The surface this binder covered was a helical face of the archaeal prefoldin subunit beta, where leucines and other greasy side chains lay among glutamates and small polar groups. The binder was a nanobody, and I will number both chains sequentially, without an antibody numbering scheme.

The target sequence was: MATMDKRQQFSGMVQEHQAITQQIAALQGQLSELEATVDYVKSQPEDRAIYRNAGAVLVEVDDRASLQNDLKSTIERVSLALERYVTRENEIKSAYETLAKELEGSK

The starting nanobody was: QVQLVESGGGLVQPGGRLRLSCAASGFTRPILRMQWYRQSPGTERELVAAINNFVDITDYGDSVKGRFTISRDNAKTTVYLEMNSLKPEDTATYYCSALDRSRKYWGRGTQVTVSS

Computed backbone of the complex, before any changes:
């Protein structure tokens, strides 16, 4: 089994951390948008028509309860993804801080 | 400073009940999710129960479904775990965890021991 150089490992961790940070920001934005959408749907009068995108067309929502359940499920999935990326970010940050100390100490 | 403080652990006989609490303080952002994990010596931590504070969706590990119930107070700063029909296999250190959209925090844990 090949052993990577510690400096190569450090560079790879920095690159992964940058990618993970970008993904966290994207998920935070997506979550905010979904949360706002749930609130907008809640605030509409019961008899107001609500439409959703279905590819190239808008389709009238005929069951608001089903829409709300779909939105809530999506929010949970995004929340779980966010938690996973946050956990990975912390692991990478701890790991490369340790490796940075080792590289500094070897000087 | 963020703190998660678990309480309610102890020694109980098989078939018994316990209620764990986890009080959250020091959060400057809304808490998105709160969870209970458990770990026995020599094993990896496993999810026991979780609740999403925005959408009120709960989730449970397969081994505790129907026996454990996660809930929270109205202020969404304390989470509870009601543990019924306890088995020796439930013996573990139980950890509270919370996610505030940017960081995941952990408590120190509380010991639950199920033994006759």
């Amino acid at each position: 089994m090949a052993t990577m150089d510690k400096r190569q490992q450090f560079s790879g961790m920095v690159q992964e951390h940058q990618a993970i940070t970008q993904q966290i920001a994207a998920l935070q934005g997506q979550l905010s948008e979904l949360e706002a959408t749930v609130d907008y749907v809640k605030s509409q009068p019961e008899d107001r028509a609500i439409y959703r995108n279905a590819g190239a067309v808008l389709v009238e929502v005929d069951d608001r309860a089903s829409l709300q359940n779909d939105l809530k499920s999506t929010i949970e999935r995004v929340s779980l993804a966010l938690e996973r990326y946050v956990t990975r970010e912390n692991e990478i940050k701890s790991a490369y801080e340790t490796l940075a100390k080792e590289l500094e100490g070897s000087k | 400073q963020v703190q998660l403080v678990e309480s309610g652990g102890g020694l109980v006989q098989p078939g018994g009940r316990l209620r764990l609490s986890c009080a959250a303080s020091g959060f400057t952002r809304p808490i998105l999710r709160m969870q209970w994990y458990r770990q026995s010596p020599g094993t990896e931590r496993e999810l026991v129960a979780a609740i999403n504070n925005f959408v009120d969706i709960t989730d449970y590990g397969d081994s505790v479904k129907g026996r454990f119930t996660i809930s929270r107070d109205n202020a969404k700063t304390t989470v509870y775990l009601e543990m019924n029909s306890l088995k020796p296999e439930d013996t573990a250190t139980y950890y509270c965890s919370a996610l505030d959209r940017s960081r995941k925090y952990w408590g120190r844990g509380t010991q639950v021991t199920v033994s006759s």

Every structure was modelled, and the effect of every mutation was inferred from computation, with nothing measured. Each step mutated the best design so far, the incumbent, and was compared with it. The mutations were all in the binder's three CDR loops.

We began with Ile57 to Tyr, Arg101 to Lys and Ser102 to Thr. Ile57, in CDR2, lay against the target's Lys72 and Glu76. In CDR3, Arg101 touched the target's Leu31 and formed a salt bridge with Glu35, while its backbone and Ser102 both hydrogen-bonded to Gln28. The variant looked like a far worse binder in the prediction. It had no reliable placement, so the loss could not be traced to one mutation.

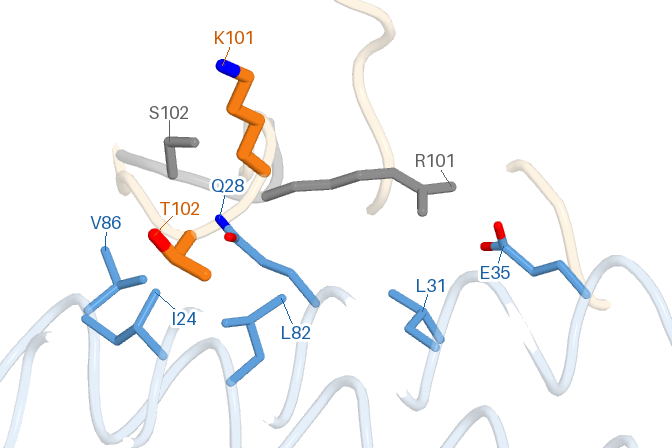
Arg101 to Lys and Ser102 to Thr, overlaid on the earlier pose near Gln28, Leu31 and Glu35, with old side chains gray, new ones orange and target residues blue. These views use one predicted model apiece and draw its polar contacts as dashes; the discussion ignores those that don't recur across predictions.

Next came Arg33 to Lys, Ile57 to Val and Arg103 to Lys. Arg33, in CDR1, formed salt bridges with the target's Glu76 and Glu83 and rested on Ser79 and Leu80. Ile57 met Lys72 and Glu76, and Arg103 only grazed Val86. The thing to know is that this set greatly weakened the predicted interaction. No convincing complex emerged. Lysine kept the charge, but perhaps could not span two glutamates as arginine's broad tip did.

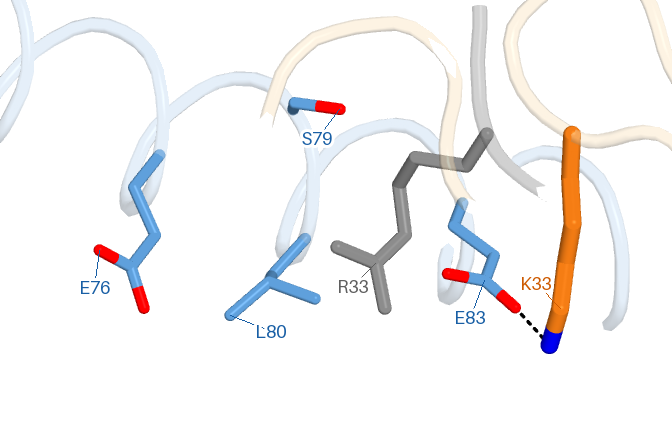
Arg33 to Lys beside the target's Glu76, Ser79, Leu80 and Glu83.

The third step made Asn52 to Leu and Phe54 to Tyr in CDR2. Asn52 hydrogen-bonded to the target's Glu76 and Ser79, and Phe54 leaned on Glu35 and Ile75. The computed call on binding was sharply down. The pose was uncertain, though leucine's inability to make those hydrogen bonds offered a plausible cause.

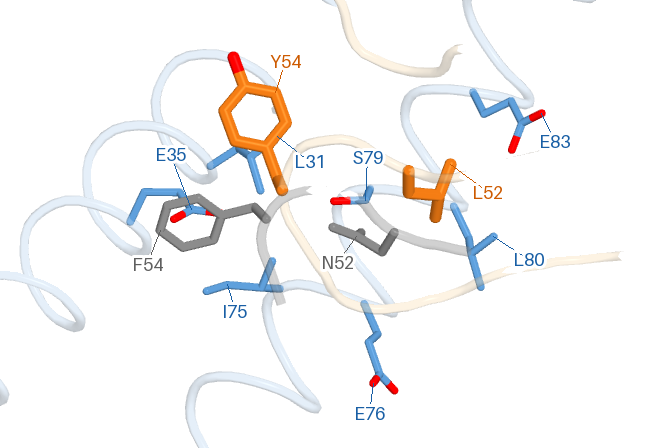
Asn52 to Leu and Phe54 to Tyr near the target's Glu35, Ile75, Glu76 and Ser79.

Phe54 to Gly then removed the ring lying on the target's Glu35 and Ile75, while Arg101 to Lys changed the side chain paired with Glu35. Against the incumbent, the computed outcome was strongly negative. The model found no dependable docking. Glycine might have cost packing and loosened the loop, but its effect was not isolated.

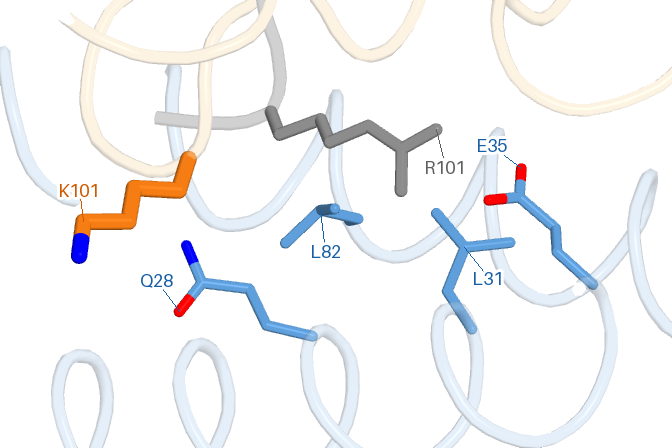
Arg101 to Lys near the target's Gln28, Leu31 and Glu35.

Ile57 to Gln and Arg101 to Met altered the binder's contacts with Lys72 and Glu76 at one end of the site, and with Gln28, Leu31 and Glu35 at the other. One would have expected this variant to bind far more weakly. With no trustworthy pose, the cause stayed open, and the starting design remained the incumbent.

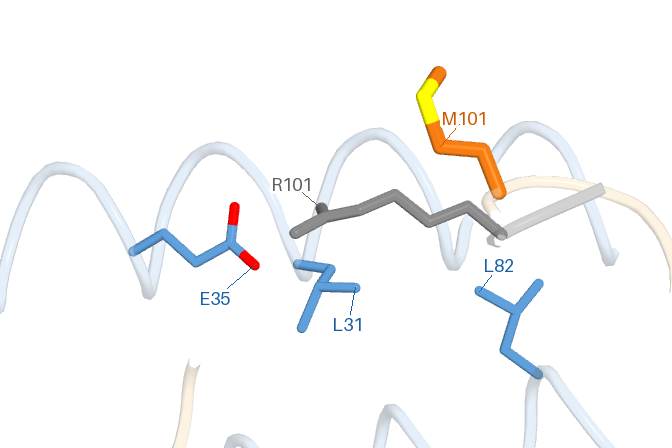
Arg101 to Met, overlaid on the earlier pose near the target's Leu31, Glu35 and Leu82.

The sixth step combined Phe54 to Ile, Leu99 to Phe and Arg101 to Val. Leu99, in CDR3, sat against the target's Glu83 and Val86, Phe54 against Glu35 and Ile75, and Arg101 by Gln28, Leu31 and Glu35. This looked like a better binder in the model, and all three mutations were carried forward. Ile54 kept the old contacts, and Phe99 added Leu82. Val101 gave up the salt bridge and Leu31, but kept the backbone bond to Gln28 and also reached Leu82. Covering that leucine probably helped, and the salt bridge appeared dispensable in this combination.

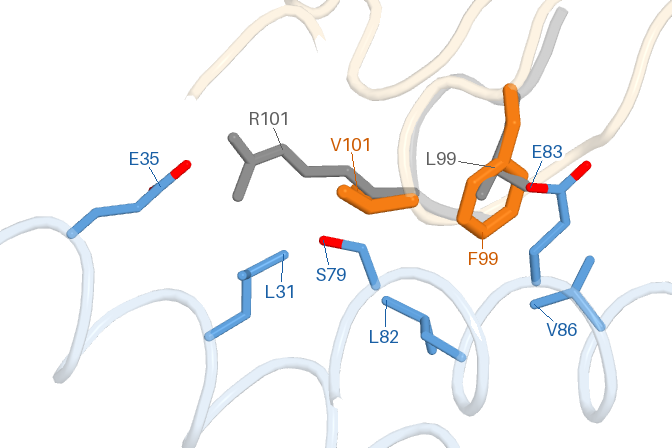
Arg101 to Val and Leu99 to Phe near the target's Leu31, Glu35, Leu82, Glu83 and Val86.

On that new incumbent came Ile54 to Val, Phe99 to Tyr and Arg103 to Gln. Ile54 touched the target's Glu35 and Ile75, Phe99 covered Leu82, Glu83 and Val86, and Arg103 brushed Val86. Together they were predicted to weaken the interaction severely. No clear binding mode remained. A hydroxyl might have fitted poorly on that largely greasy patch, but the other mutations could also have been responsible.

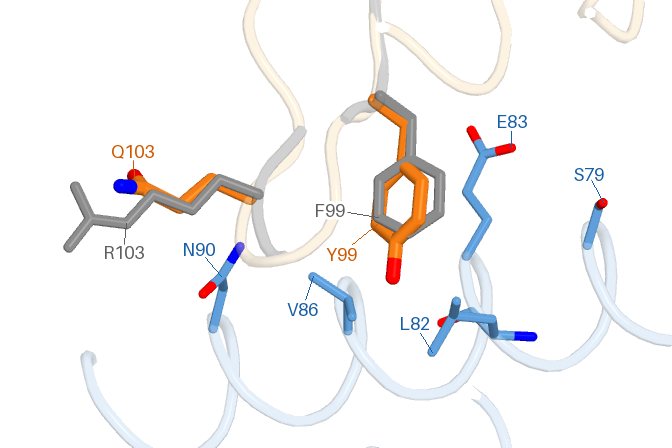
Phe99 to Tyr and Arg103 to Gln, overlaid on the earlier pose near the target's Leu82, Glu83 and Val86.

Asn52 to Gly, made alone, removed the amide bonded to the target's Glu76 and Ser79. The verdict on predicted binding was a steep fall. Glycine scarcely reached Glu76, and the interface rearranged. The binder's Gln35 packed against Glu83, its Tyr37 hydrogen-bonded there, and its Asn53 backbone bonded to Glu76. But Arg33 lost both salt bridges, and Leu32 left the target's Leu31. I inferred that Asn52 helped hold the surrounding interface in register.

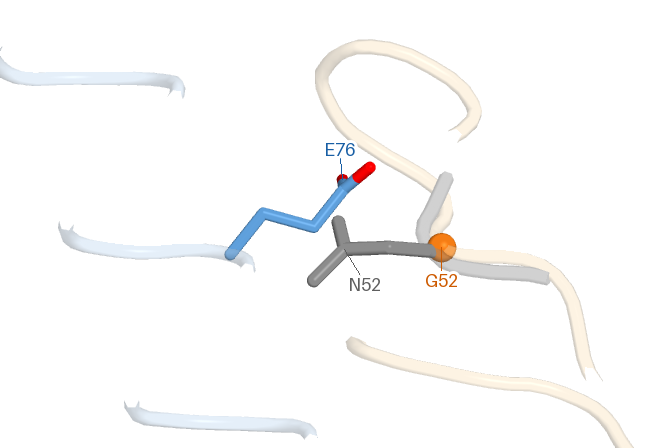
Asn52 to Gly beside the target's Glu76, with the old binder overlaid on the new pose.

Val101 to Phe enlarged a residue that touched the target's Leu82 and bonded to Gln28 through its backbone. The computed outcome was roughly flat, so valine stayed. The ring traded Leu82 for Leu31 while the backbone bond survived, apparently exchanging one hydrophobic contact for a comparable one.

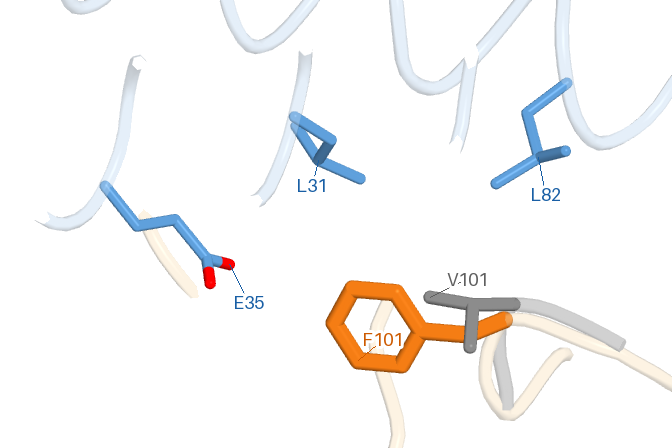
Val101 to Phe near the target's Leu31, Glu35 and Leu82.

The tenth step brought Leu32 to Ile, Arg33 to Tyr and Asn52 to Phe. Leu32, in CDR1, rested on the target's Leu31 and Ser79, Arg33 bridged Glu76 and Glu83, and Asn52 bonded to Glu76 and Ser79. Much weaker binding was to be expected from this variant. It could not be placed with confidence, plausibly because two rings had replaced the main polar partners of Glu76.

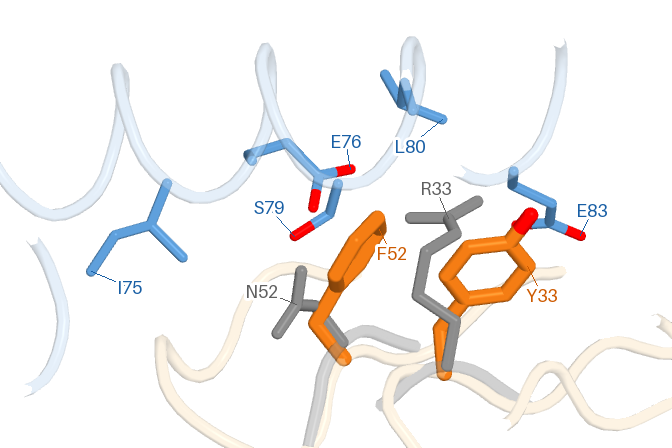
Asn52 to Phe and Arg33 to Tyr, overlaid on the earlier pose near the target's Glu76, Ser79 and Glu83.

Phe99 to Val, on its own, shrank the side chain covering the target's Leu82, Glu83 and Val86. The model made this look like a worse binder than the incumbent. Valine reached only Glu83. The binder's Leu32 moved from Leu31 and Ser79 to Leu82, Ile54 picked up Leu31, and Val101 still touched Gln28 but lost its backbone bond. The ring had probably both covered the patch and steadied its neighbors.

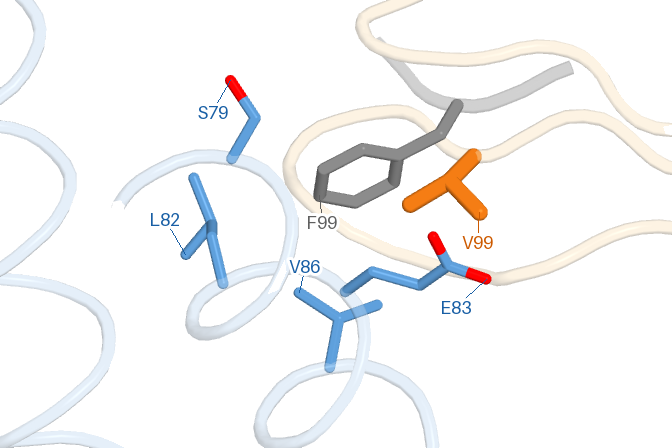
Phe99 to Val near the target's Leu82, Glu83 and Val86.

Arg33 to Tyr returned, now with Arg103 to His. The first arginine paired with the target's Glu76 and Glu83, while the second hardly met Val86. The point here was a large weakening of the predicted interaction. No credible pose was found. Losing the salt bridges seemed the likelier cause, although Arg33 was never mutated alone.

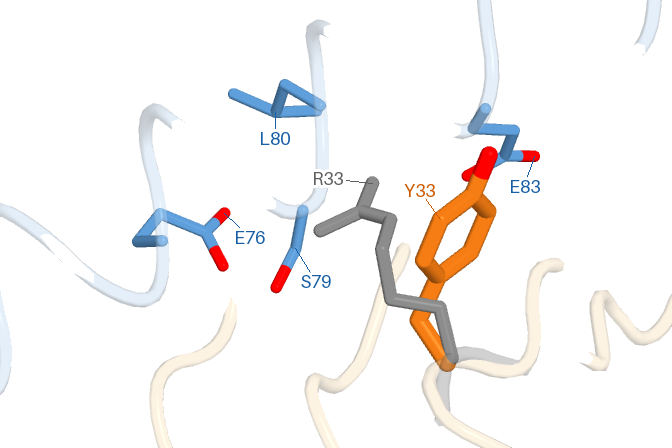
Arg33 to Tyr, overlaid on the earlier pose near the target's Glu76, Ser79 and Glu83.

Leu32 to Gln came next, with Lys104 to Ile. Leu32 lay on the target's Leu31 and Ser79, and Lys104, in CDR3, packed against Glu83 and formed a salt bridge with it. The computed call was improved binding, and both mutations joined the incumbent. Gln32 kept only Ser79, while Ile104 spread across Glu83, Val86 and Thr87. That broader packing might have outweighed an exposed salt bridge, though the credit belonged to the pair.

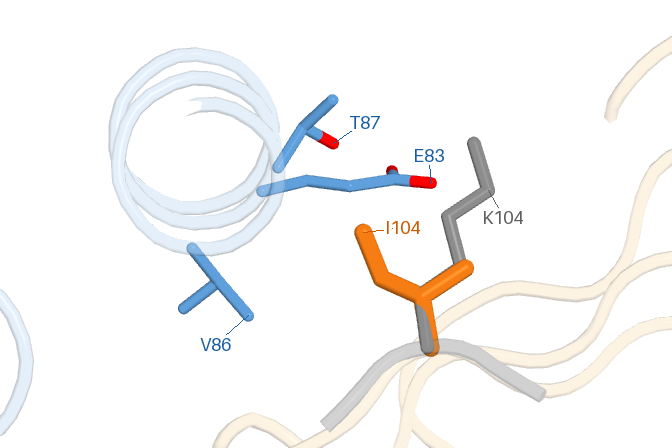
Lys104 to Ile beside the target's Glu83, Val86 and Thr87.

Ile54 to Val and Val55 to Ile then moved a methyl group between CDR2 neighbors. Ile54 now touched just the target's Glu35, and Val55 sat on Lys72 and Ile75. The computed result was negative for binding. Val54 kept its contact and Ile55 added Glu76, while Arg33 slipped off Ser79. These small shifts did not clearly explain the loss.

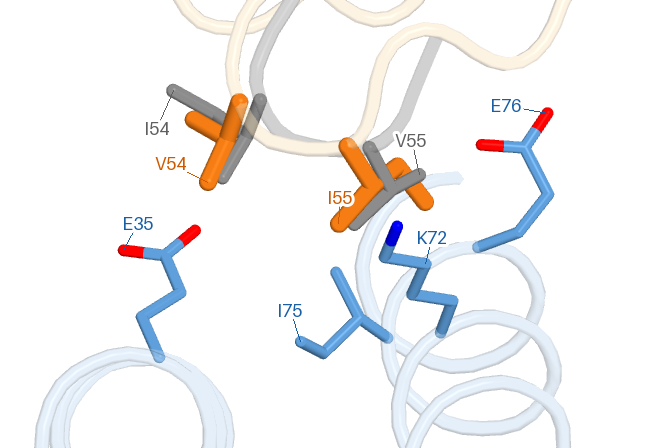
Ile54 to Val and Val55 to Ile near the target's Glu35, Lys72, Ile75 and Glu76.

Asn52 to Ser, again with Ile54 to Val, shortened the residue bonded to the target's Glu76 and Ser79 and the one touching Glu35. One would have predicted much looser binding than the incumbent's. The model settled on no firm pose. Serine was polar but perhaps too short to bridge both partners, although Val54 might have contributed.

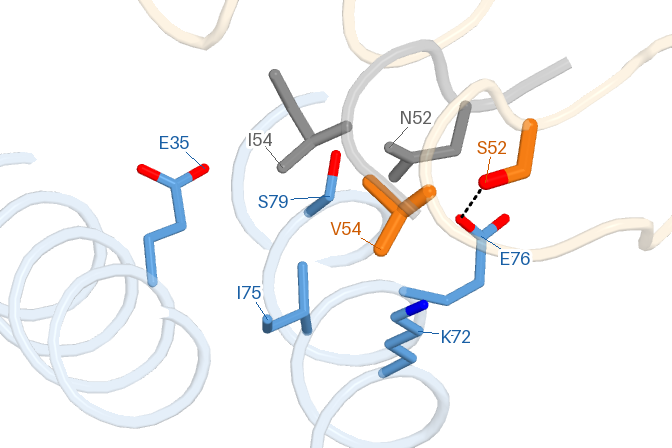
Asn52 to Ser and Ile54 to Val near the target's Glu35, Glu76 and Ser79.

Gln32 to Tyr and Ser102 to Trp put large rings where the binder had touched the target's Ser79 and skimmed Gln28 and Val86. This looked like a poorer binder by computation. Yet Tyr32 contacted Leu31, Glu35 and Ser79 and hydrogen-bonded to Glu35, while Trp102 lay on Gln28. The added contacts left the decline unexplained.

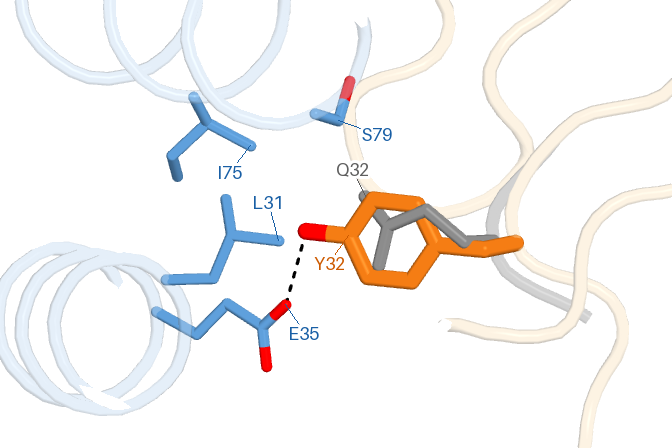
Gln32 to Tyr near the target's Leu31, Glu35 and Ser79.

Asn53 to Val changed a CDR2 residue with no lasting contact with the target. It strengthened the predicted interaction and was kept. Valine made no lasting contact either, and Ile54 came away from Glu35. The contacts did not account for the gain, so an effect on loop shape was only a guess.

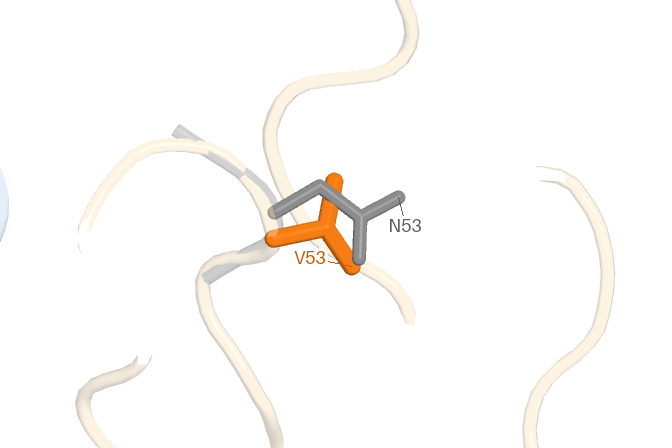
Asn53 to Val, with no target residue close enough to be drawn.

That variant was the best overall, with a confidently modelled interface and far better predicted binding than the start. It carried Gln32, Val53, Ile54, Phe99, Val101 and Ile104.

Its sequence was: QVQLVESGGGLVQPGGRLRLSCAASGFTRPIQRMQWYRQSPGTERELVAAINVIVDITDYGDSVKGRFTISRDNAKTTVYLEMNSLKPEDTATYYCSAFDVSRIYWGRGTQVTVSS

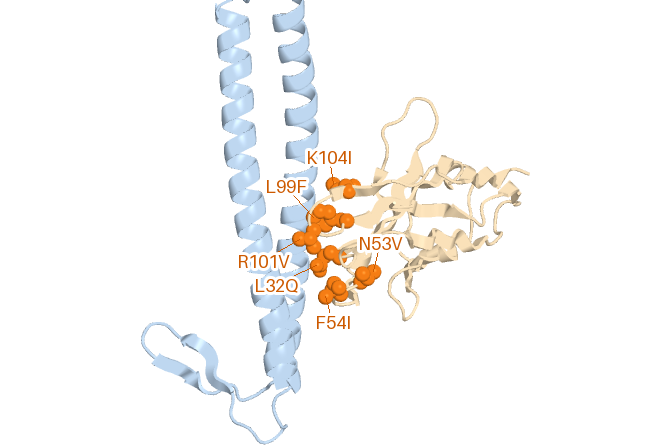
The final complex, with the target pale blue, the binder pale orange and side chains that differ from the start as orange spheres.

So what did this target want? The predictions favored a polar center, with the binder's Arg33 bridging Glu76 and Glu83 and its Asn52 bonding to Glu76 and Ser79. In the final model, the binder's Gln35 also hydrogen-bonded to Glu83, and its Gln32 to the target's Glu35.

Around that center, they favored hydrophobic side chains. Phe99 covered the target's Leu82, Glu83 and Val86, and Ile104 covered Glu83, Val86 and Thr87. Position 101 accepted valine or phenylalanine near Leu31 and Leu82, with its backbone bonded to Gln28. Val55 lay on Lys72 and Ile75, Ile57 lay on Glu76, and valine beat asparagine at position 53 without steadily touching the target.

The predictions argued most directly against removing the Asn52 side chain or shrinking Phe99 to valine. Replacing Arg33, even with lysine, using valine at 54, and putting large rings at 32 and 102 also fared badly, though only in combinations. Extra contacts alone did not ensure better predicted binding.